Client: My target is a CBS domain-containing protein from Chloroflexota, possibly just one domain of it: MKLRDFLKIKSQTLITIGPKETVSAAIQKLVDNNIGALPVCNEEGTLLGIVSERDLLKECFQHCSAVGITKVQDVMTKHVAMGFPEDDLDYVVSVMKQKRIRHLPIVVDQKVKGIVSIRDIVDIQLEETKAQIRYIGLLPRRTGIEKRRLV

My starting design is a 94-residue minibinder: GNSSIDENIAIIFSALFKALKSFVKSGIIESEDPEEIVKEILAEIEEYVAKENKKLSPKYVRFVERLLFEILFYDGSYYPDDKDGVFDLLEEVQ

Modelled complex:
């Protein structure tokens, strides 16, 4: 499956944020849309960066009271790996592992057209497994999560 | 921005960090099930939020739950290089 096929399946409205919007506005968008990251775009849809719940968590550890003042451009990741419509999902997974990222913006002509997450890929793989008439009882339990022993 | 919304977000994150710090310091885990661990920490977060006369909305419960899974339970495929990620983050902000 290629990213252009993924974009057809996930035909939902792309949720983005501007670079001069606040950290609190970013958090509210993540909460309201149940998503883990936002492409940061100018008014023309050009990708400037990505801001994730992990970026926002780190900022809030240090400056919790400044969420209404701090700008997205000051906390976002600026060196963003990008996906293109011709990229295979296997390649996307390899990029995510190598770069230690969980979200990859999909770009066409320097415009963000979508975002793919690890969750999206797991959901697609689950659907393919159902077509193979196989039960994977661990996927509803977040199969990427393992038990941790503390102490 | 909207000072009431900003205050609510600050309270929620403060509660999150307090609960995580308490969890890390105690080292006591009655369950090895990630969902039960997250539920216990979430209950503590809700208690801290309630002390500020606030309540987590269902959307924020879902958001905090996702954050807890991300912080505590990484995908094991890359963890040899990031085994201390959650504890390093908590120590950096103390």
């Amino acid at each position: 499956m290629k990213l252009r096929d993924f974009l057809k399946i996930k035909s939902q409205t792309l949720i983005t944020i501007g670079p001069k919007e606040t950290v609190s506005a970013a958090i509210q968008k993540l909460v309201d849309n149940n998503i883990g990251a936002l492409p940061v775009c100018n008014e023309e849809g050009t990708l400037l960066g990505i801001v994730s719940e992990r970026d926002l968590l780190k900022e809030c550890f240090q400056h919790c009271s400044a969420v209404g003042i701090t700008k997205v451009q000051d906390v976002m990741t600026k060196h963003v790996a990008m996906g293109f419509p011709e990229d295979d999902l296997d390649y996307v997974v390899s990029v995510m592992k190598q770069k230690r990222i969980r979200h990859l913006p999909i770009v066409v002509d320097q415009k963000v057209k979508g975002i793919v997450s690890i969750r999206d890929i797991v959901d697609i793989q689950l659907e393919e497994t159902k077509a193979q008439i196989r039960y994977i009882g661990l996927l509803p339990r977040r199969t990427g999560i393992e038990k941790r022993r503390l102490v | 921005g909207n000072s009431s919304i900003d205050e609510n977000i600050a309270i929620i994150f403060s509660a999150l960090f307090k609960a995580l710090k308490s969890f890390v310091k105690s080292g006591i885990i009655e369950s090895e099930d990630p969902e039960e661990i997250v539920k216990e920490i979430l209950a503590e977060i809700e208690e801290y939020v309630a002390k500020e006369n606030k309540k987590l909305s269902p959307k924020y419960v879902r958001f905090v739950e996702r954050l807890l899974f991300e912080i505590l339970f990484y995908d094991g495929s890359y963890y040899p290089d990031d085994k201390d990620g959650v504890f390093d983050l908590l120590e950096e902000v103390q």

What does the site look like?

Consultant: The structures and outcomes I describe are all computed, with no experiment behind them. The target offers a hydrophobic patch of I27, L30, V31, L57, C60 and F61, bordered by polar residues such as S24, Q28, N34 and E53. The binder meets it with helices 1, 3 and 4. Each variant is compared with the baseline, the best design so far.

Client: What about P34L? That proline in binder helix 2 has no steady contact with the target.

Consultant: It is predicted to weaken binding. Leucine finds no steady partner either, but the pose shifts and binder L89 leaves target L57. Local contacts don't explain this; the proline may help shape the binder.

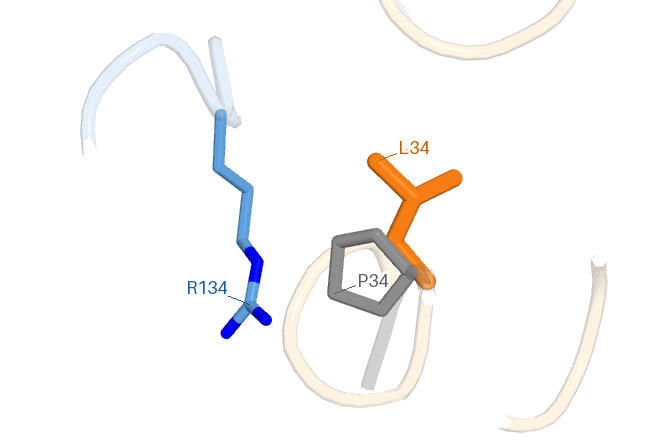
P34L near target R134, with the old binder overlaid on the new pose, the old side chain gray, the new one orange and target residues blue. Here and below, any dashes link polar atoms that lie close in one sampled model; the description keeps to bonds found in a majority of the models.

Client: Binder D6, in helix 1, hydrogen-bonds to target S24. What does D6M do?

Consultant: That replacement is predicted to impair binding severely. Methionine makes no steady contact, and the binder shifts. This edge of the site probably suits a short polar group better than a long hydrophobic one.

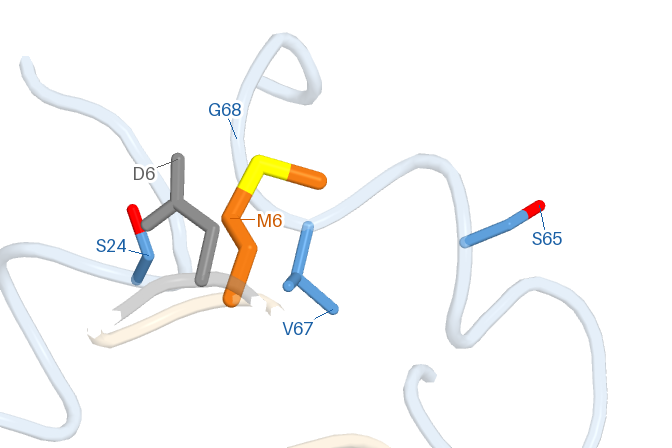
D6M with target S24, S65, V67 and G68.

Client: In binder helix 3, R62 hydrogen-bonds to and packs against target N34, while L67 rests on target E53. How does R62I/L67E fare?

Consultant: The pair is predicted to weaken binding greatly, and there is no reliable pose to read contacts from. Isoleucine cannot make arginine's side-chain hydrogen bond, and glutamate could repel target E53, but I can't separate the two effects.

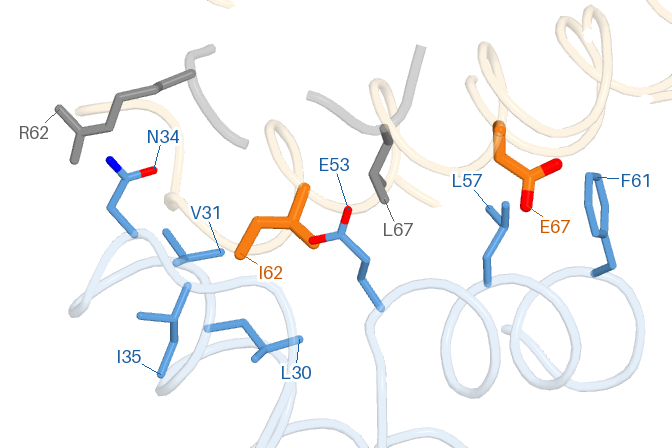
R62I/L67E overlaid on the baseline pose, with target residues including N34, E53 and L57.

Client: And Y60H? This helix 3 tyrosine hydrogen-bonds to target Q28 and lies against V31.

Consultant: It is predicted to impair binding sharply. Histidine keeps target V31 but loses the hydrogen bond. The pose moves, and binder I9 and A10 lose target V67 and C64. The smaller, more polar ring may cover this spot too poorly to hold the helix in place.

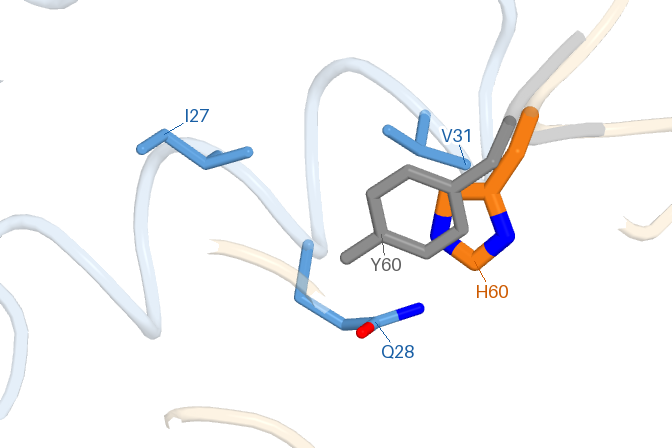
Y60H with target I27, Q28 and V31.

Client: Binder R66, also in helix 3, hydrogen-bonds to target N34 and the I35 backbone, and packs against E53 in a salt bridge. What happens with R66W?

Consultant: This variant is predicted to weaken binding greatly. Tryptophan leans on target R119 in a shifted pose, and the whole polar network is gone. Bulk seems a poor substitute for a positive group that donates several hydrogen bonds.

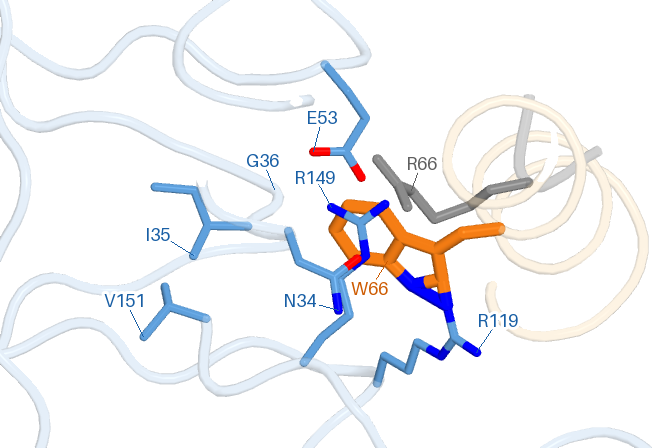
R66W with target residues including N34, I35, E53 and R119.

Client: What about D75N, in a binder loop that only grazes target R102?

Consultant: Binding is predicted to stay about the same, so the baseline stands. Asparagine grazes that arginine too, suggesting that the negative charge contributes little here.

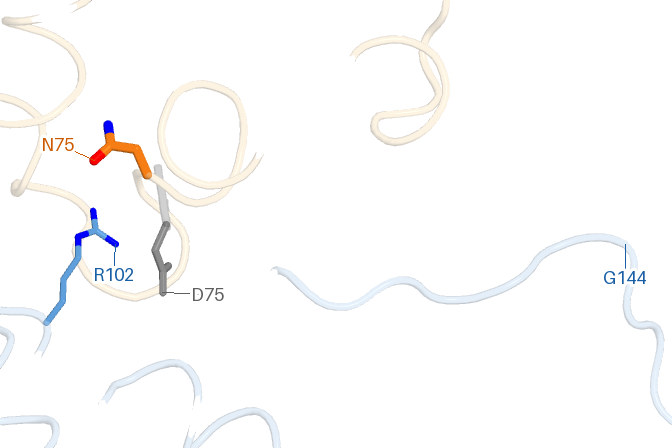
D75N with target R102 and G144.

Client: Binder loop residue Y74 just brushes target R54, and L89 in helix 4 packs against target L57, K58 and F61. How about Y74Q/L89M?

Consultant: Together they are predicted to leave binding essentially unchanged, and neither is kept. Glutamine brushes target R102, while methionine holds target K58 and F61 and trades L57 for Q62. The pose shifts, costing binder I9 and A10 their contacts with target V67 and C64. A flexible hydrophobic side chain seems tolerable at 89, at least in this pairing.

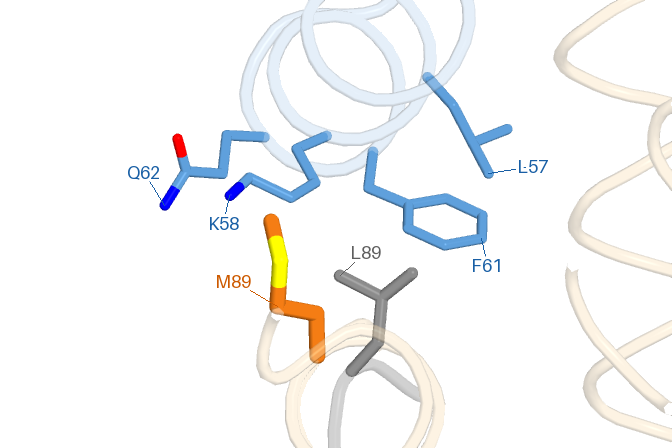
L89M with target L57, K58, F61 and Q62.

Client: What of D6S/R66T, changing the binder's partner for target S24 and its link to N34, I35 and E53?

Consultant: The combination is predicted to impair binding severely. Serine still hydrogen-bonds to target S24, but threonine has no steady contact. As the binder shifts, its L20 gains target F61, while its I9, A10 and F17 each lose a contact. Threonine is probably too short for arginine's role, though this pair alone can't assign the blame.

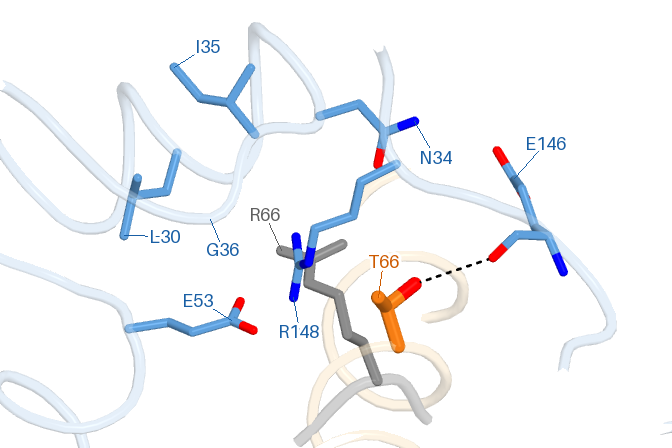
R66T with target residues including N34, I35 and E53.

Client: Binder V93, in helix 4, packs against target F61. What does V93A do?

Consultant: Little change in binding is predicted, and valine stays. Alanine hardly reaches target F61. The pose adjusts, with binder V86 replacing L89 against target L57 and binder E70 losing its packing on target R102. Valine's contact seems dispensable, perhaps because other residues also cover that phenylalanine.

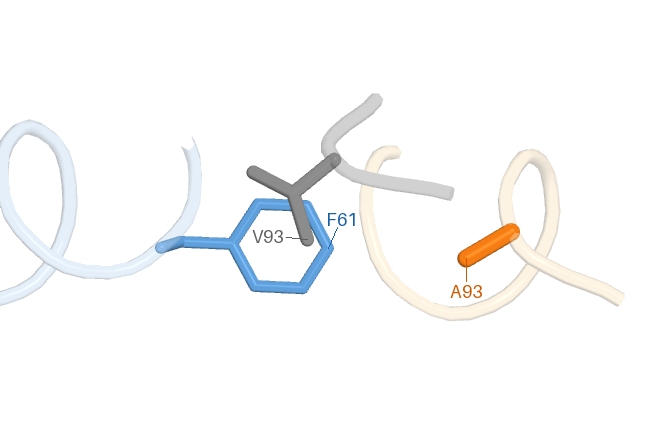
V93A beside target F61, with the old binder overlaid on the new pose.

Client: And D6S alone, at the hydrogen bond to target S24?

Consultant: It is predicted to weaken binding, though less than when paired with R66T, which suggests the threonine adds its own cost. The hydrogen bond survives and binder V86 gains target L57, but packing on target V67, L30 and R102 is lost. So that bond isn't the whole story. Aspartate's charge may also matter, perhaps by stabilizing the start of helix 1.

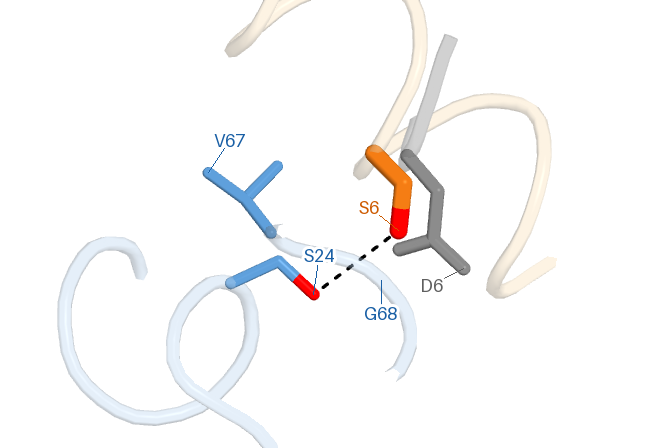
D6S with target S24, V67 and G68.

Client: Binder F73, in helix 3, has no steady target partner. What about F73W?

Consultant: Binding is predicted to remain much as it is, so the baseline holds. Tryptophan reaches target I145, while binder F63 loses target L30. The peripheral gain may be too minor to matter, or offset by the loss.

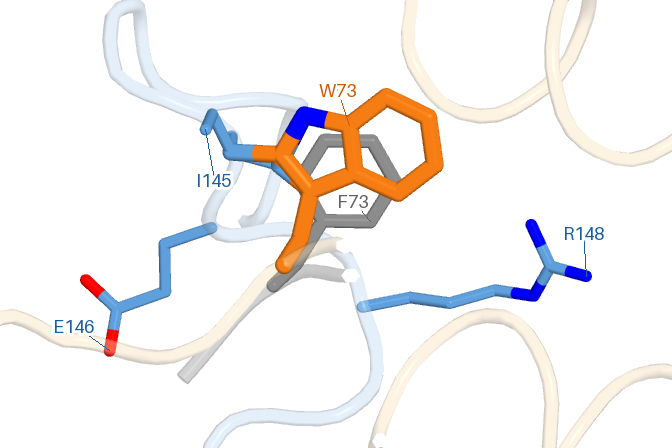
F73W with target I145, E146 and R148.

Client: F17 in binder helix 1 packs against target L57, C60 and F61, and R66 engages target N34, I35 and E53. How does F17D/R66Y do?

Consultant: It is predicted to impair binding greatly, and no dependable pose emerges. Aspartate would put a charge against a hydrophobic patch, and tyrosine cannot form the salt bridge. Either could be responsible.

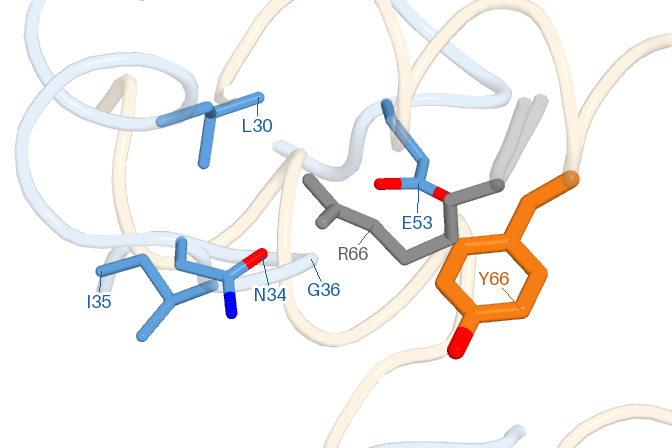
R66Y overlaid on the baseline pose, with target L30, N34, I35, G36 and E53.

Client: Binder A10, in helix 1, touches target C64. What about A10I?

Consultant: This replacement is predicted to improve binding, and it joins the baseline. Isoleucine keeps target C64 and adds S65 and V67, although binder F63 and E70 lose their packing on target L30 and R102. The larger hydrophobic side chain probably fills space along this target loop that alanine leaves empty.

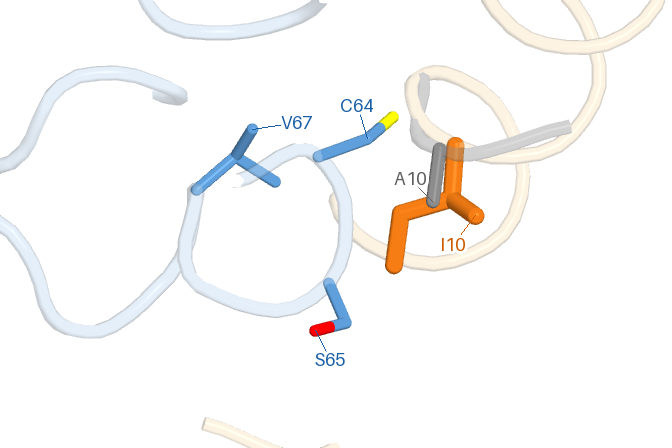
A10I with target C64, S65 and V67.

Client: In this baseline, binder L89 packs against target L57 and V93 only skims F61. What does L89I/V93L do?

Consultant: The pair is predicted to strengthen binding, and both are carried forward alongside A10I. Isoleucine contacts target L57 and F61, and leucine packs against F61 too. In the shifted pose, binder F87 gains target K58 and F61, and binder Y60 packs against target Q28, while binder R66, Y78 and Y79 each lose some packing. Fuller burial of target F61 is a plausible reason, but neither replacement can be credited alone.

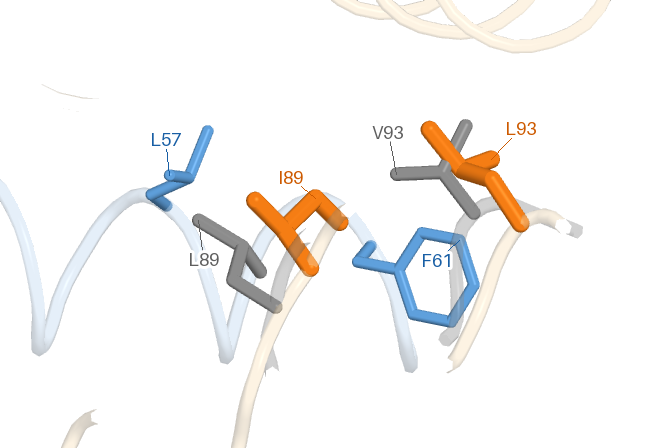
L89I/V93L with target L57 and F61, and the old binder overlaid on the new pose.

Client: What about G76E/F87Y, both in binder loops? G76 has no steady contact, and F87 lies against target K58 and F61.

Consultant: They are predicted to leave binding roughly level, and neither is adopted. Neither new side chain has a steady partner, but the pose shifts and binder R66, Y78 and Y79 regain packing on target E53, I118 and R102. Those gains may balance the loss at 87.

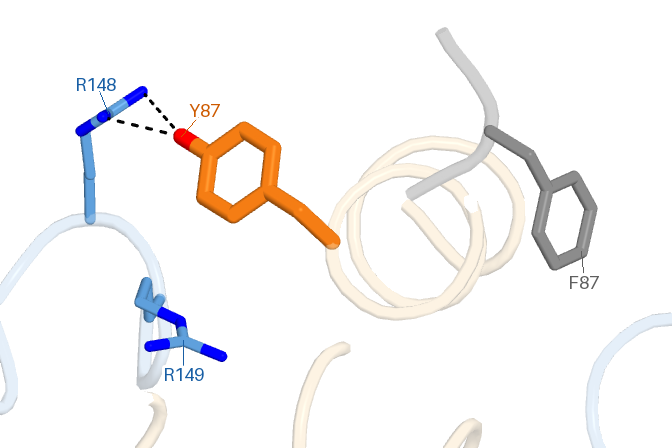
F87Y with target R148 and R149, and the old binder overlaid on the new pose.

Client: Binder Y60 now hydrogen-bonds to target Q28 and packs against Q28 and V31. How does Y60W fare?

Consultant: Binding is predicted to be about the same, so tyrosine stays. Tryptophan lacks the hydrogen bond but covers target I27 and V31, and binder F63 moves from target I27 to L30 as the pose adjusts. Set beside histidine, this suggests a large aromatic surface can make up for the missing bond.

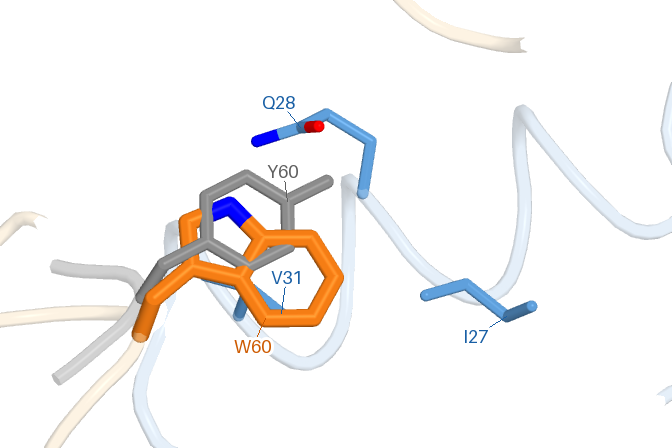
Y60W with target I27, Q28 and V31.

Client: Which design comes out best overall?

Consultant: A10I/L89I/V93L, which has a confidently modelled interface and is predicted to improve binding over the start: GNSSIDENIIIIFSALFKALKSFVKSGIIESEDPEEIVKEILAEIEEYVAKENKKLSPKYVRFVERLLFEILFYDGSYYPDDKDGVFDILEELQ

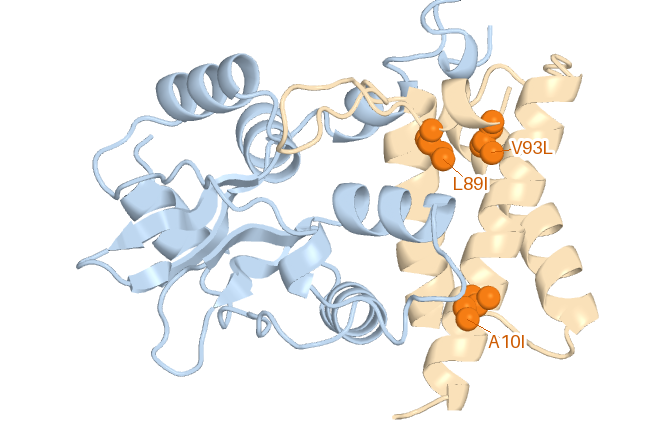
The final complex, with the target pale blue, the binder pale orange and the side chains that differ from the start as orange spheres.

Client: So what does this target want from a binder?

Consultant: The predictions favor broad hydrophobic coverage. Binder I9, F13, F17, F63 and I71 cover the patch around target I27, V31, L57 and C60, though none is varied alone here. They also favor isoleucine over alanine at binder position 10, against target C64, S65 and V67, and the I89/L93 pair around target L57 and F61. Position 60 appears to need a large aromatic, tyrosine or tryptophan, next to target V31.

At the polar border, they favor aspartate at binder position 6 facing target S24, and arginine at 66 for target N34, I35 and E53. Every variant lacking either is predicted to weaken binding. Binder P34 is also worth keeping, for less clear reasons. Avoid histidine at 60 and, more tentatively because the evidence comes from pairs, losing binder R62 or placing acids at 17 and 67. The replacements at binder positions 73 to 76 are predicted to make little difference.